Interviewer: The binder, a nanobody, covers a largely helical patch of Chryseolinea hemoglobin, with some adjoining loop.

The target is: MKVNVFSRIPMENKHAYEILAEVVPHMKERPGMYFHPVNFNNLRLYMEGFITGLAWGPGEEGNREISRWLGKKVQRGSNVIWTAHVLALANDDEQKAWDLLFHYLEEFLKEKGNPPSKE

The starting nanobody is: QVQLQESGGGLVQAGGSLRLSCTASGRTSDINSMGWFRQAPGKEREFVATVIMYNGGTDYADSVKGRFTISRDNAKNTVYLQMNSLKPEDTAVYYCAALELDLRSPDPIKYYWGQGTQVTVSS

A model of the two together, with the target as the first chain:
Amino acid sequence: MKVNVFSRIPMENKHAYEILAEVVPHMKERPGMYFHPVNFNNLRLYMEGFITGLAWGPGEEGNREISRWLGKKVQRGSNVIWTAHVLALANDDEQKAWDLLFHYLEEFLKEKGNPPSKE
Amino acid sequence: QVQLQESGGGLVQAGGSLRLSCTASGRTSDINSMGWFRQAPGKEREFVATVIMYNGGTDYADSVKGRFTISRDNAKNTVYLQMNSLKPEDTAVYYCAALELDLRSPDPIKYYWGQGTQVTVSS
């Protein structure tokens, strides 16, 4: 059971990144409540679709934004979606890819919640 | 607003069987998955089993694999937990849970819980 800490003004629609930041930890803990069977391929496909289905604002691109961020983060450009890029970074080891997917996604979301002061 | 009603708990000897039921009512259209958690006295609530309502995919805690089977009846918004080969360590209050996902909501994840049903396995 998760308890939301004392929000003072919750009324505006949550930004897609905020929604994702709430769901990702729960999906990591309980993936079998989201997709079946539980394996990396289904994780990546479900996550891609989940992100696509969020209510993105104008100029926001969801999965494409994460893909560009990951390419800069690891200093290796890629022309595949970030979830496939994660598998390649894991040398096709699906357990490593599972761990890296959540690692990079959580890091991306942390950076979006605490944007740099100037870019 | 989802209400969960459990039934089927009771006292059984080790090696025996019980079948739990949980029916969801109210606004059930966004229920993604249903399942059971359990809590023994002095212990934390632990995951037991879940089924994804859309596709029937199931998942189980390692401690119950091969002994427990979760199933669903979508027409009745009901899930069942068939518990076979029961052991004294299965003794707990069993709570039905429903996971609601609503991606257009400011609160996209919601758990609903039943009141619990006691399962007691005597040695």
């Amino acid at each position: 059971m998760k308890v939301n800490v004392f929000s003072r003004i919750p009324m505006e629609n949550k930004h897609a990144y905020e929604i994702l930041a709430e769901v990702v930890p729960h999906m990591k803990e309980r993936p079998g409540m989201y997709f079946h069977p539980v394996n990396f391929n289904n994780l990546r496909l479900y996550m891609e679709g989940f992100i696509t289905g969020l209510a993105w604002g104008p100029g926001e691109e969801g999965n494409r934004e994460i893909s560009r961020w990951l390419g800069k983060k690891v200093q290796r450009g890629s022309n595949v979606i970030w979830t496939a890029h994660v598998l390649a970074l894991a040398n096709d080891d699906e357990q490593k890819a599972w761990d890296l997917l959540f690692h990079y996604l959580e890091e991306f979301l942390k950076e979006k919640g605490n944007p740099p002061s100037k870019e | 607003q989802v209400q969960l009603q459990e039934s089927g708990g009771g006292l059984v000897q080790a090696g025996g069987s019980l079948r739990l039921s949980c029916t969801a009512s109210g606004r059930t259209s966004d229920i993604n998955s249903m399942g059971w958690f359990r809590q023994a006295p002095g212990k934390e609530r632990e995951f037991v089993a879940t089924v994804i309502m859309y596709n029937g995919g199931t998942d189980y805690a390692d401690s119950v694999k091969g002994r427990f089977t979760i199933s669903r009846d979508n027409a009745k918004n009901t899930v069942y937990l068939q518990m076979n080969s029961l052991k004294p360590e299965d003794t707990a209050v069993y709570y039905c849970a429903a996971l609601e996902l609503d991606l257009r909501s400011p609160d996209p994840i919601k758990y609903y819980w039943g009141q619990g049903t006691q399962v007691t396995v005597s040695s």

What meets what?

Designer: Numbering sequentially along each chain, the binder's CDR1 and CDR2 gather around target M33 to H36, while CDR3 spreads over target I19, E22, V23, H26, F50 and L54. All structures and outcomes here are computed, not measured.

Interviewer: Could S33->T, L103->M and P108->L give the binder a tighter hold?

Designer: No, a far looser predicted hold, with no reliable pose. Originally, binder S33 touches target M33, L103 meets F50 and L54, and P108 rests on I19, E22 and V23. Losing proline's rigidity may unsettle CDR3, but any of the edits could be responsible.

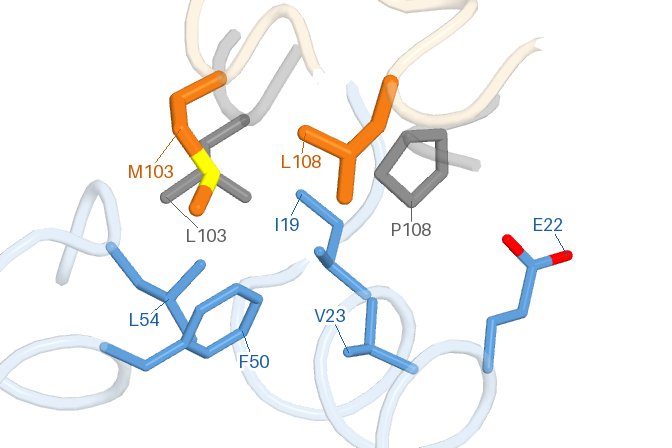
P108->L and L103->M, overlaid on the earlier pose near target I19, V23, F50 and L54, with old side chains gray, new ones orange and target residues blue. These views use one predicted model apiece and draw its polar contacts as dashes; the discussion ignores those that don't recur across predictions.

Interviewer: Is I52->M with T58->S an upgrade?

Designer: No, a predicted downgrade. In CDR2, methionine keeps isoleucine's contacts with target M33, Y34 and F35, but serine loses the backbone hydrogen bond to target H36. Binder D59 also leaves target G32. The two β-branched originals may hold this stretch steadier.

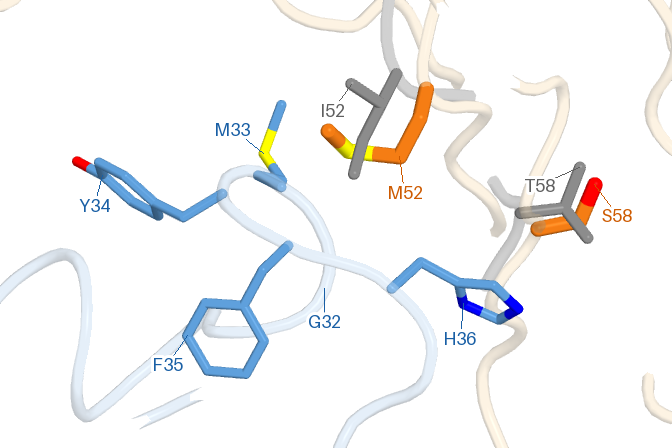
I52->M and T58->S beside target G32 to H36.

Interviewer: Any binding penalty from L101->Q and L103->I?

Designer: Yes, a predicted penalty. Glutamine trades packing on target Y34 for a hydrogen bond to Y46, and isoleucine keeps target F50 but exchanges L54 for G53. Binder I109 loses its contact with target H26, and Y111 its hydrogen bond there, which may outweigh the new bond.

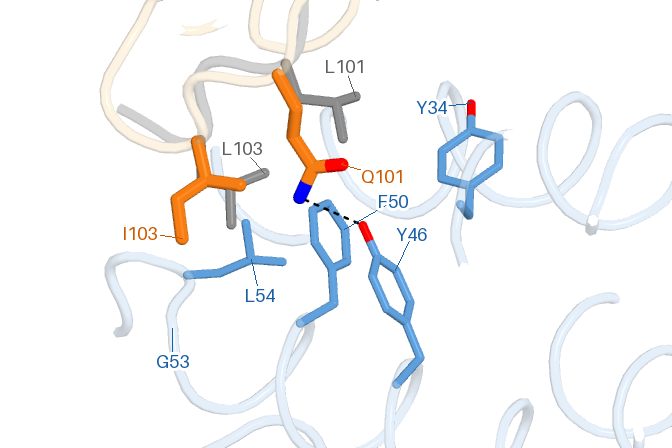
L103->I and L101->Q near target Y34, Y46, F50 and L54.

Interviewer: Does binding get worse or better with the P106->S, Y111->A variant?

Designer: Much worse, the prediction says, and no dependable pose emerges. The incumbent, still the starting design, has a backbone hydrogen bond from P106 to target K14. Its Y111 hydrogen-bonds to target H26 and packs against H26 and M33, which alanine is probably too small to replace.

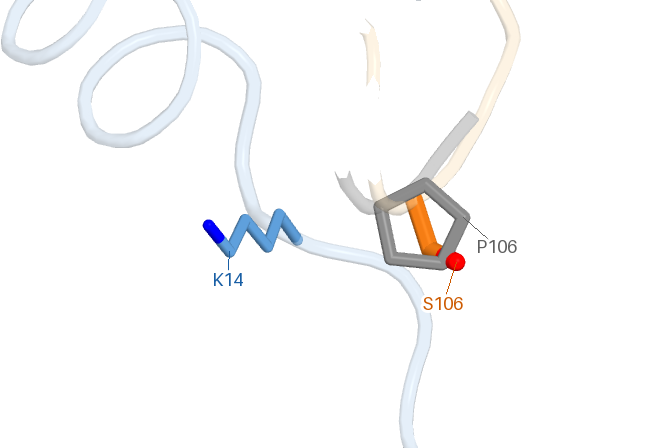
P106->S near target K14, overlaid on the earlier pose.

Interviewer: What happens if we go with I52->H and T58->L?

Designer: Predicted binding gets much weaker, leaving the pose uncertain. A polar ring replaces the isoleucine lying against target M33, Y34 and F35, and a larger side chain replaces the threonine by H36. Either might fit poorly.

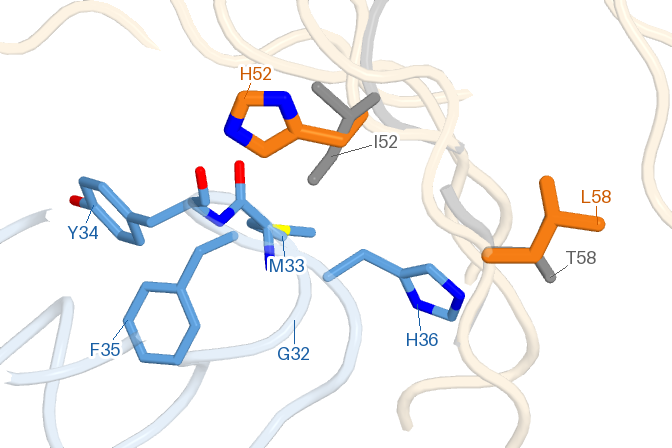
I52->H and T58->L beside target G32 to H36, overlaid on the earlier pose.

Interviewer: Are G57->K and I109->L likely to strengthen binding?

Designer: No, they probably weaken it greatly, and the binder finds no convincing placement. Binder G57 only grazes target H36, while I109 lies against V23 and H26. CDR2 may need glycine's backbone freedom, but the edits can't be separated here.

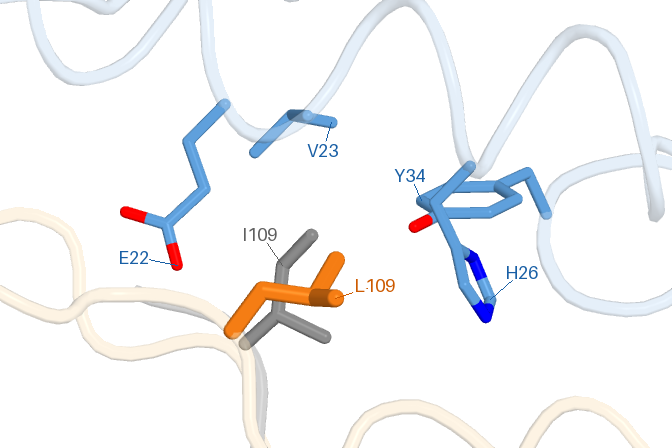
I109->L near target E22, V23, H26 and Y34.

Interviewer: Could P106->T and D107->R tighten the hold?

Designer: Yes, a tighter predicted hold, making this the incumbent. Threonine gives up the backbone bond to target K14 and just brushes E22. Binder D107 puts a negative charge near that same glutamate, whereas arginine makes no lasting contact. Relief of repulsion is plausible, though neither edit is tested alone.

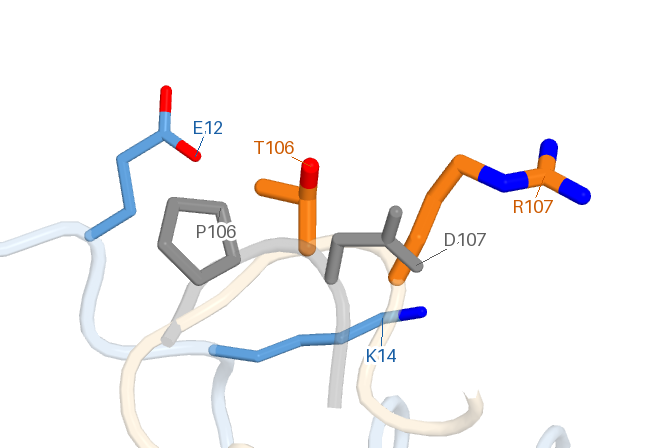
P106->T and D107->R near target E12 and K14, with the old binder overlaid on the new pose.

Interviewer: Is I52->F with I109->N an upgrade?

Designer: No, a large predicted downgrade, without a trustworthy pose. Binder I52 now fits against target G32 through F35, where a ring may be too bulky. Asparagine, meanwhile, replaces the nonpolar side chain covering target V23 and H26.

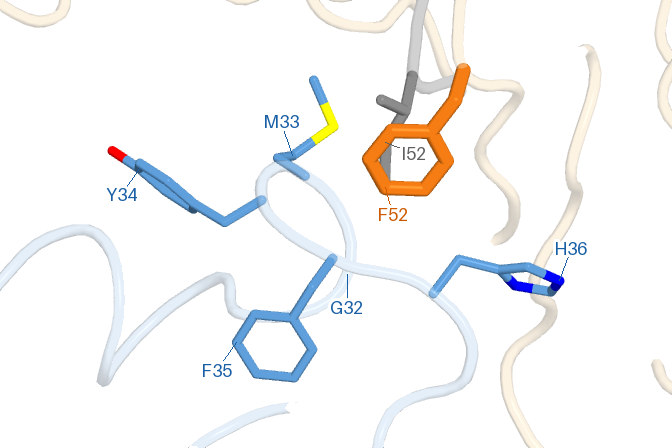
I52->F beside target G32 to H36.

Interviewer: Any penalty from L99->P and T106->I?

Designer: Yes, a heavy predicted penalty, and the pose is unresolved. Binder L99 packs against target H26 and M33, while T106 hardly reaches E22. Proline could remove that packing and distort the base of CDR3, although isoleucine may contribute too.

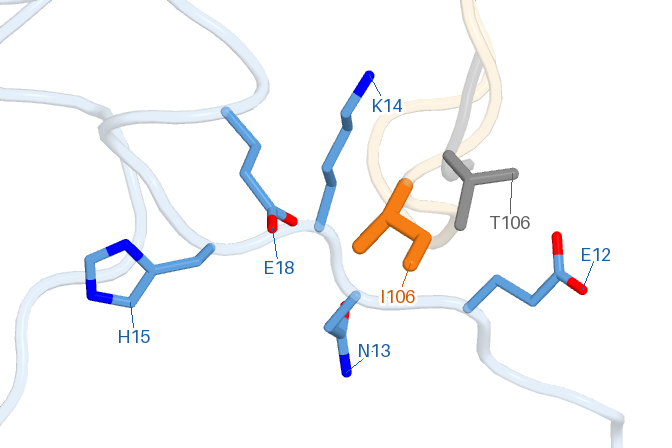
T106->I near target E12 to H15 and E18, overlaid on the earlier pose.

Interviewer: Is binding worse or better with T50->L and I109->L?

Designer: Worse, most likely. L50 adds target G32 to its M33 contact, L109 adds E22 to V23 and H26, and binder L103 gains I19 and a backbone bond to H15. However, framework F47 loses target R30 and M33, and binder D59 loses G32. The larger residue at 50 may displace its neighbours.

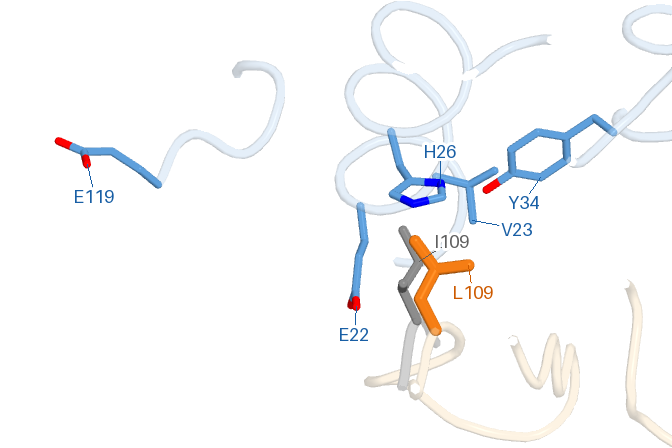
I109->L near target E22, V23, H26 and Y34.

Interviewer: What happens with N32->I and L103->I?

Designer: Predicted binding improves, so both carry forward. I32 gives up a hydrogen bond to the target M33 backbone and packs on Y34, while binder S33 supplies such a bond instead. Binder L99 also gains Y34, as I52 and L101 leave it. I103 keeps target F50 and L54, adding I19 and a backbone bond to H15. Both sites seem to suit nonpolar side chains, so the earlier loss with L103->I may reflect its partner, L101->Q.

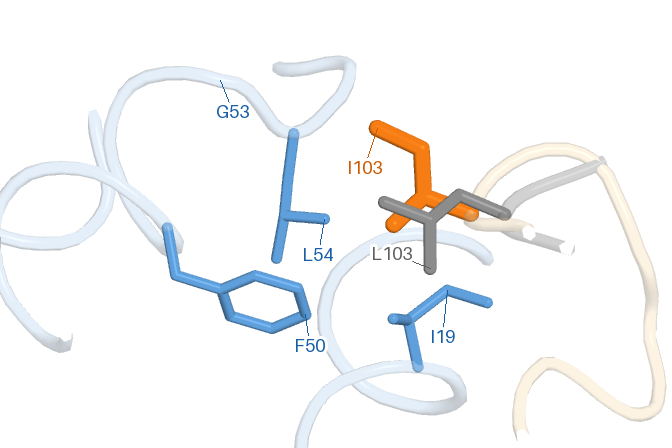
L103->I among target I19, F50, G53 and L54.

Interviewer: Are Y54->D, I103->V and I109->L likely to strengthen binding?

Designer: Yes, likely, and this variant becomes the incumbent. Binder Y54 only skims target Y34, and aspartate has no stable contact. V103 and L109 keep their predecessors' partners, while binder F37 and F47 lose target M33 and L99 loses Y34. These contacts don't explain the gain, but leucine at 109 appears tolerable despite its earlier showings.

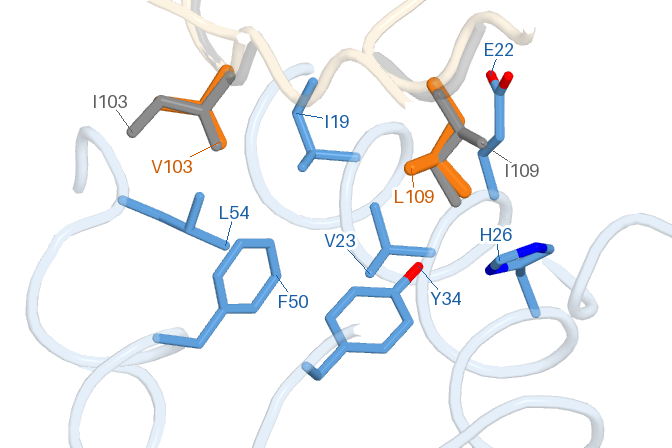
I103->V and I109->L near target I19, V23, H26, F50 and L54.

Interviewer: Could I32->L and L99->Y give a tighter hold?

Designer: No, a much looser one is predicted. L32 still meets target Y34. Y99 keeps target H26 and M33 and adds hydrogen bonds to H26 and Y34, while binder F37 and F47 regain M33. Yet binder P108 loses target V23, L109 loses H26 and I52 loses G32. The tyrosine may wedge neighbouring packing apart.

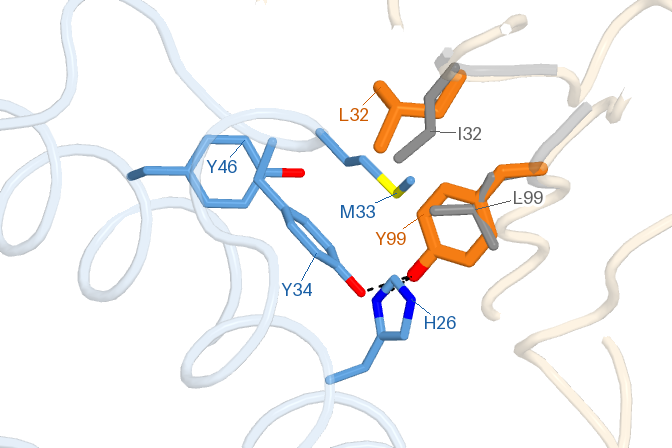
L99->Y and I32->L near target H26, M33, Y34 and Y46.

Interviewer: Is the G57->R, L101->R, S105->T variant an upgrade?

Designer: No, a steep predicted downgrade, with no credible pose. In the incumbent, G57 grazes target H36, S105 grazes H15 and I19, and L101 lies on F50. A charge in that nonpolar spot could be costly, as could losing the glycine.

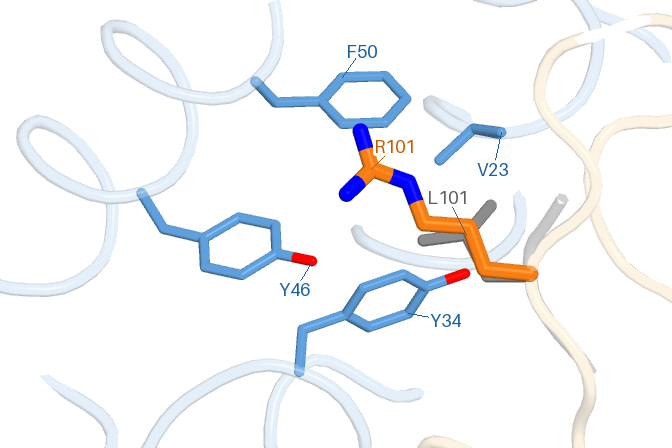
L101->R near target V23, Y34, Y46 and F50, overlaid on the earlier pose.

Interviewer: Any penalty from V103->G and Y111->F?

Designer: Yes, a predicted penalty. Glycine loses target F50 and the backbone bond to H15, scarcely reaching I19 and L54. Phenylalanine still touches target H26 but lacks the hydroxyl to bond with it, and loses M33. Both edits remove contacts, so either could account for the decline.

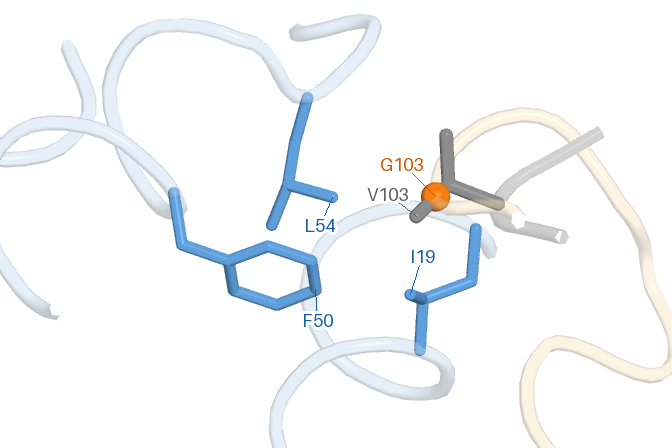
V103->G near target I19, F50 and L54.

Interviewer: Which design comes out best?

Designer: The incumbent, carrying N32->I, Y54->D, L103->V, P106->T, D107->R and I109->L. Its predicted binding is far better than the start's, with a confidently modelled interface.

Its sequence is: QVQLQESGGGLVQAGGSLRLSCTASGRTSDIISMGWFRQAPGKEREFVATVIMDNGGTDYADSVKGRFTISRDNAKNTVYLQMNSLKPEDTAVYYCAALELDVRSTRPLKYYWGQGTQVTVSS

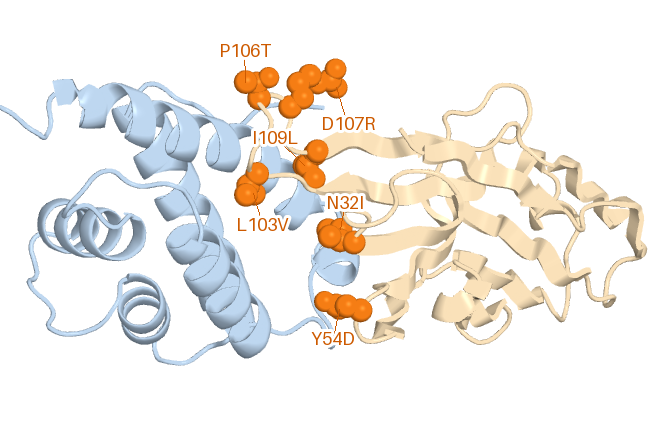
The whole final complex, with the target pale blue, the binder pale orange and side chains that differ from the start as orange spheres.

Interviewer: So what does this target want?

Designer: The predictions favor moderately sized nonpolar side chains: binder I32 on target Y34, I52 along G32 to F35, L99 on H26 and M33, L101 on F50, valine or isoleucine at 103 among I19, F50 and L54, and P108 and L109 over E22 and V23. They also favor keeping the hydrogen bonds from binder S33 to the target M33 backbone, Y111 to H26, and the backbone bonds pairing T58 with H36 and V103 with H15.

They lean against a negative charge at binder 107 near target E22, extra bulk at 50, 52 or 99, polar residues at 101 or 109, and replacing G57. Since edits always come in groups, each of these preferences is an inference.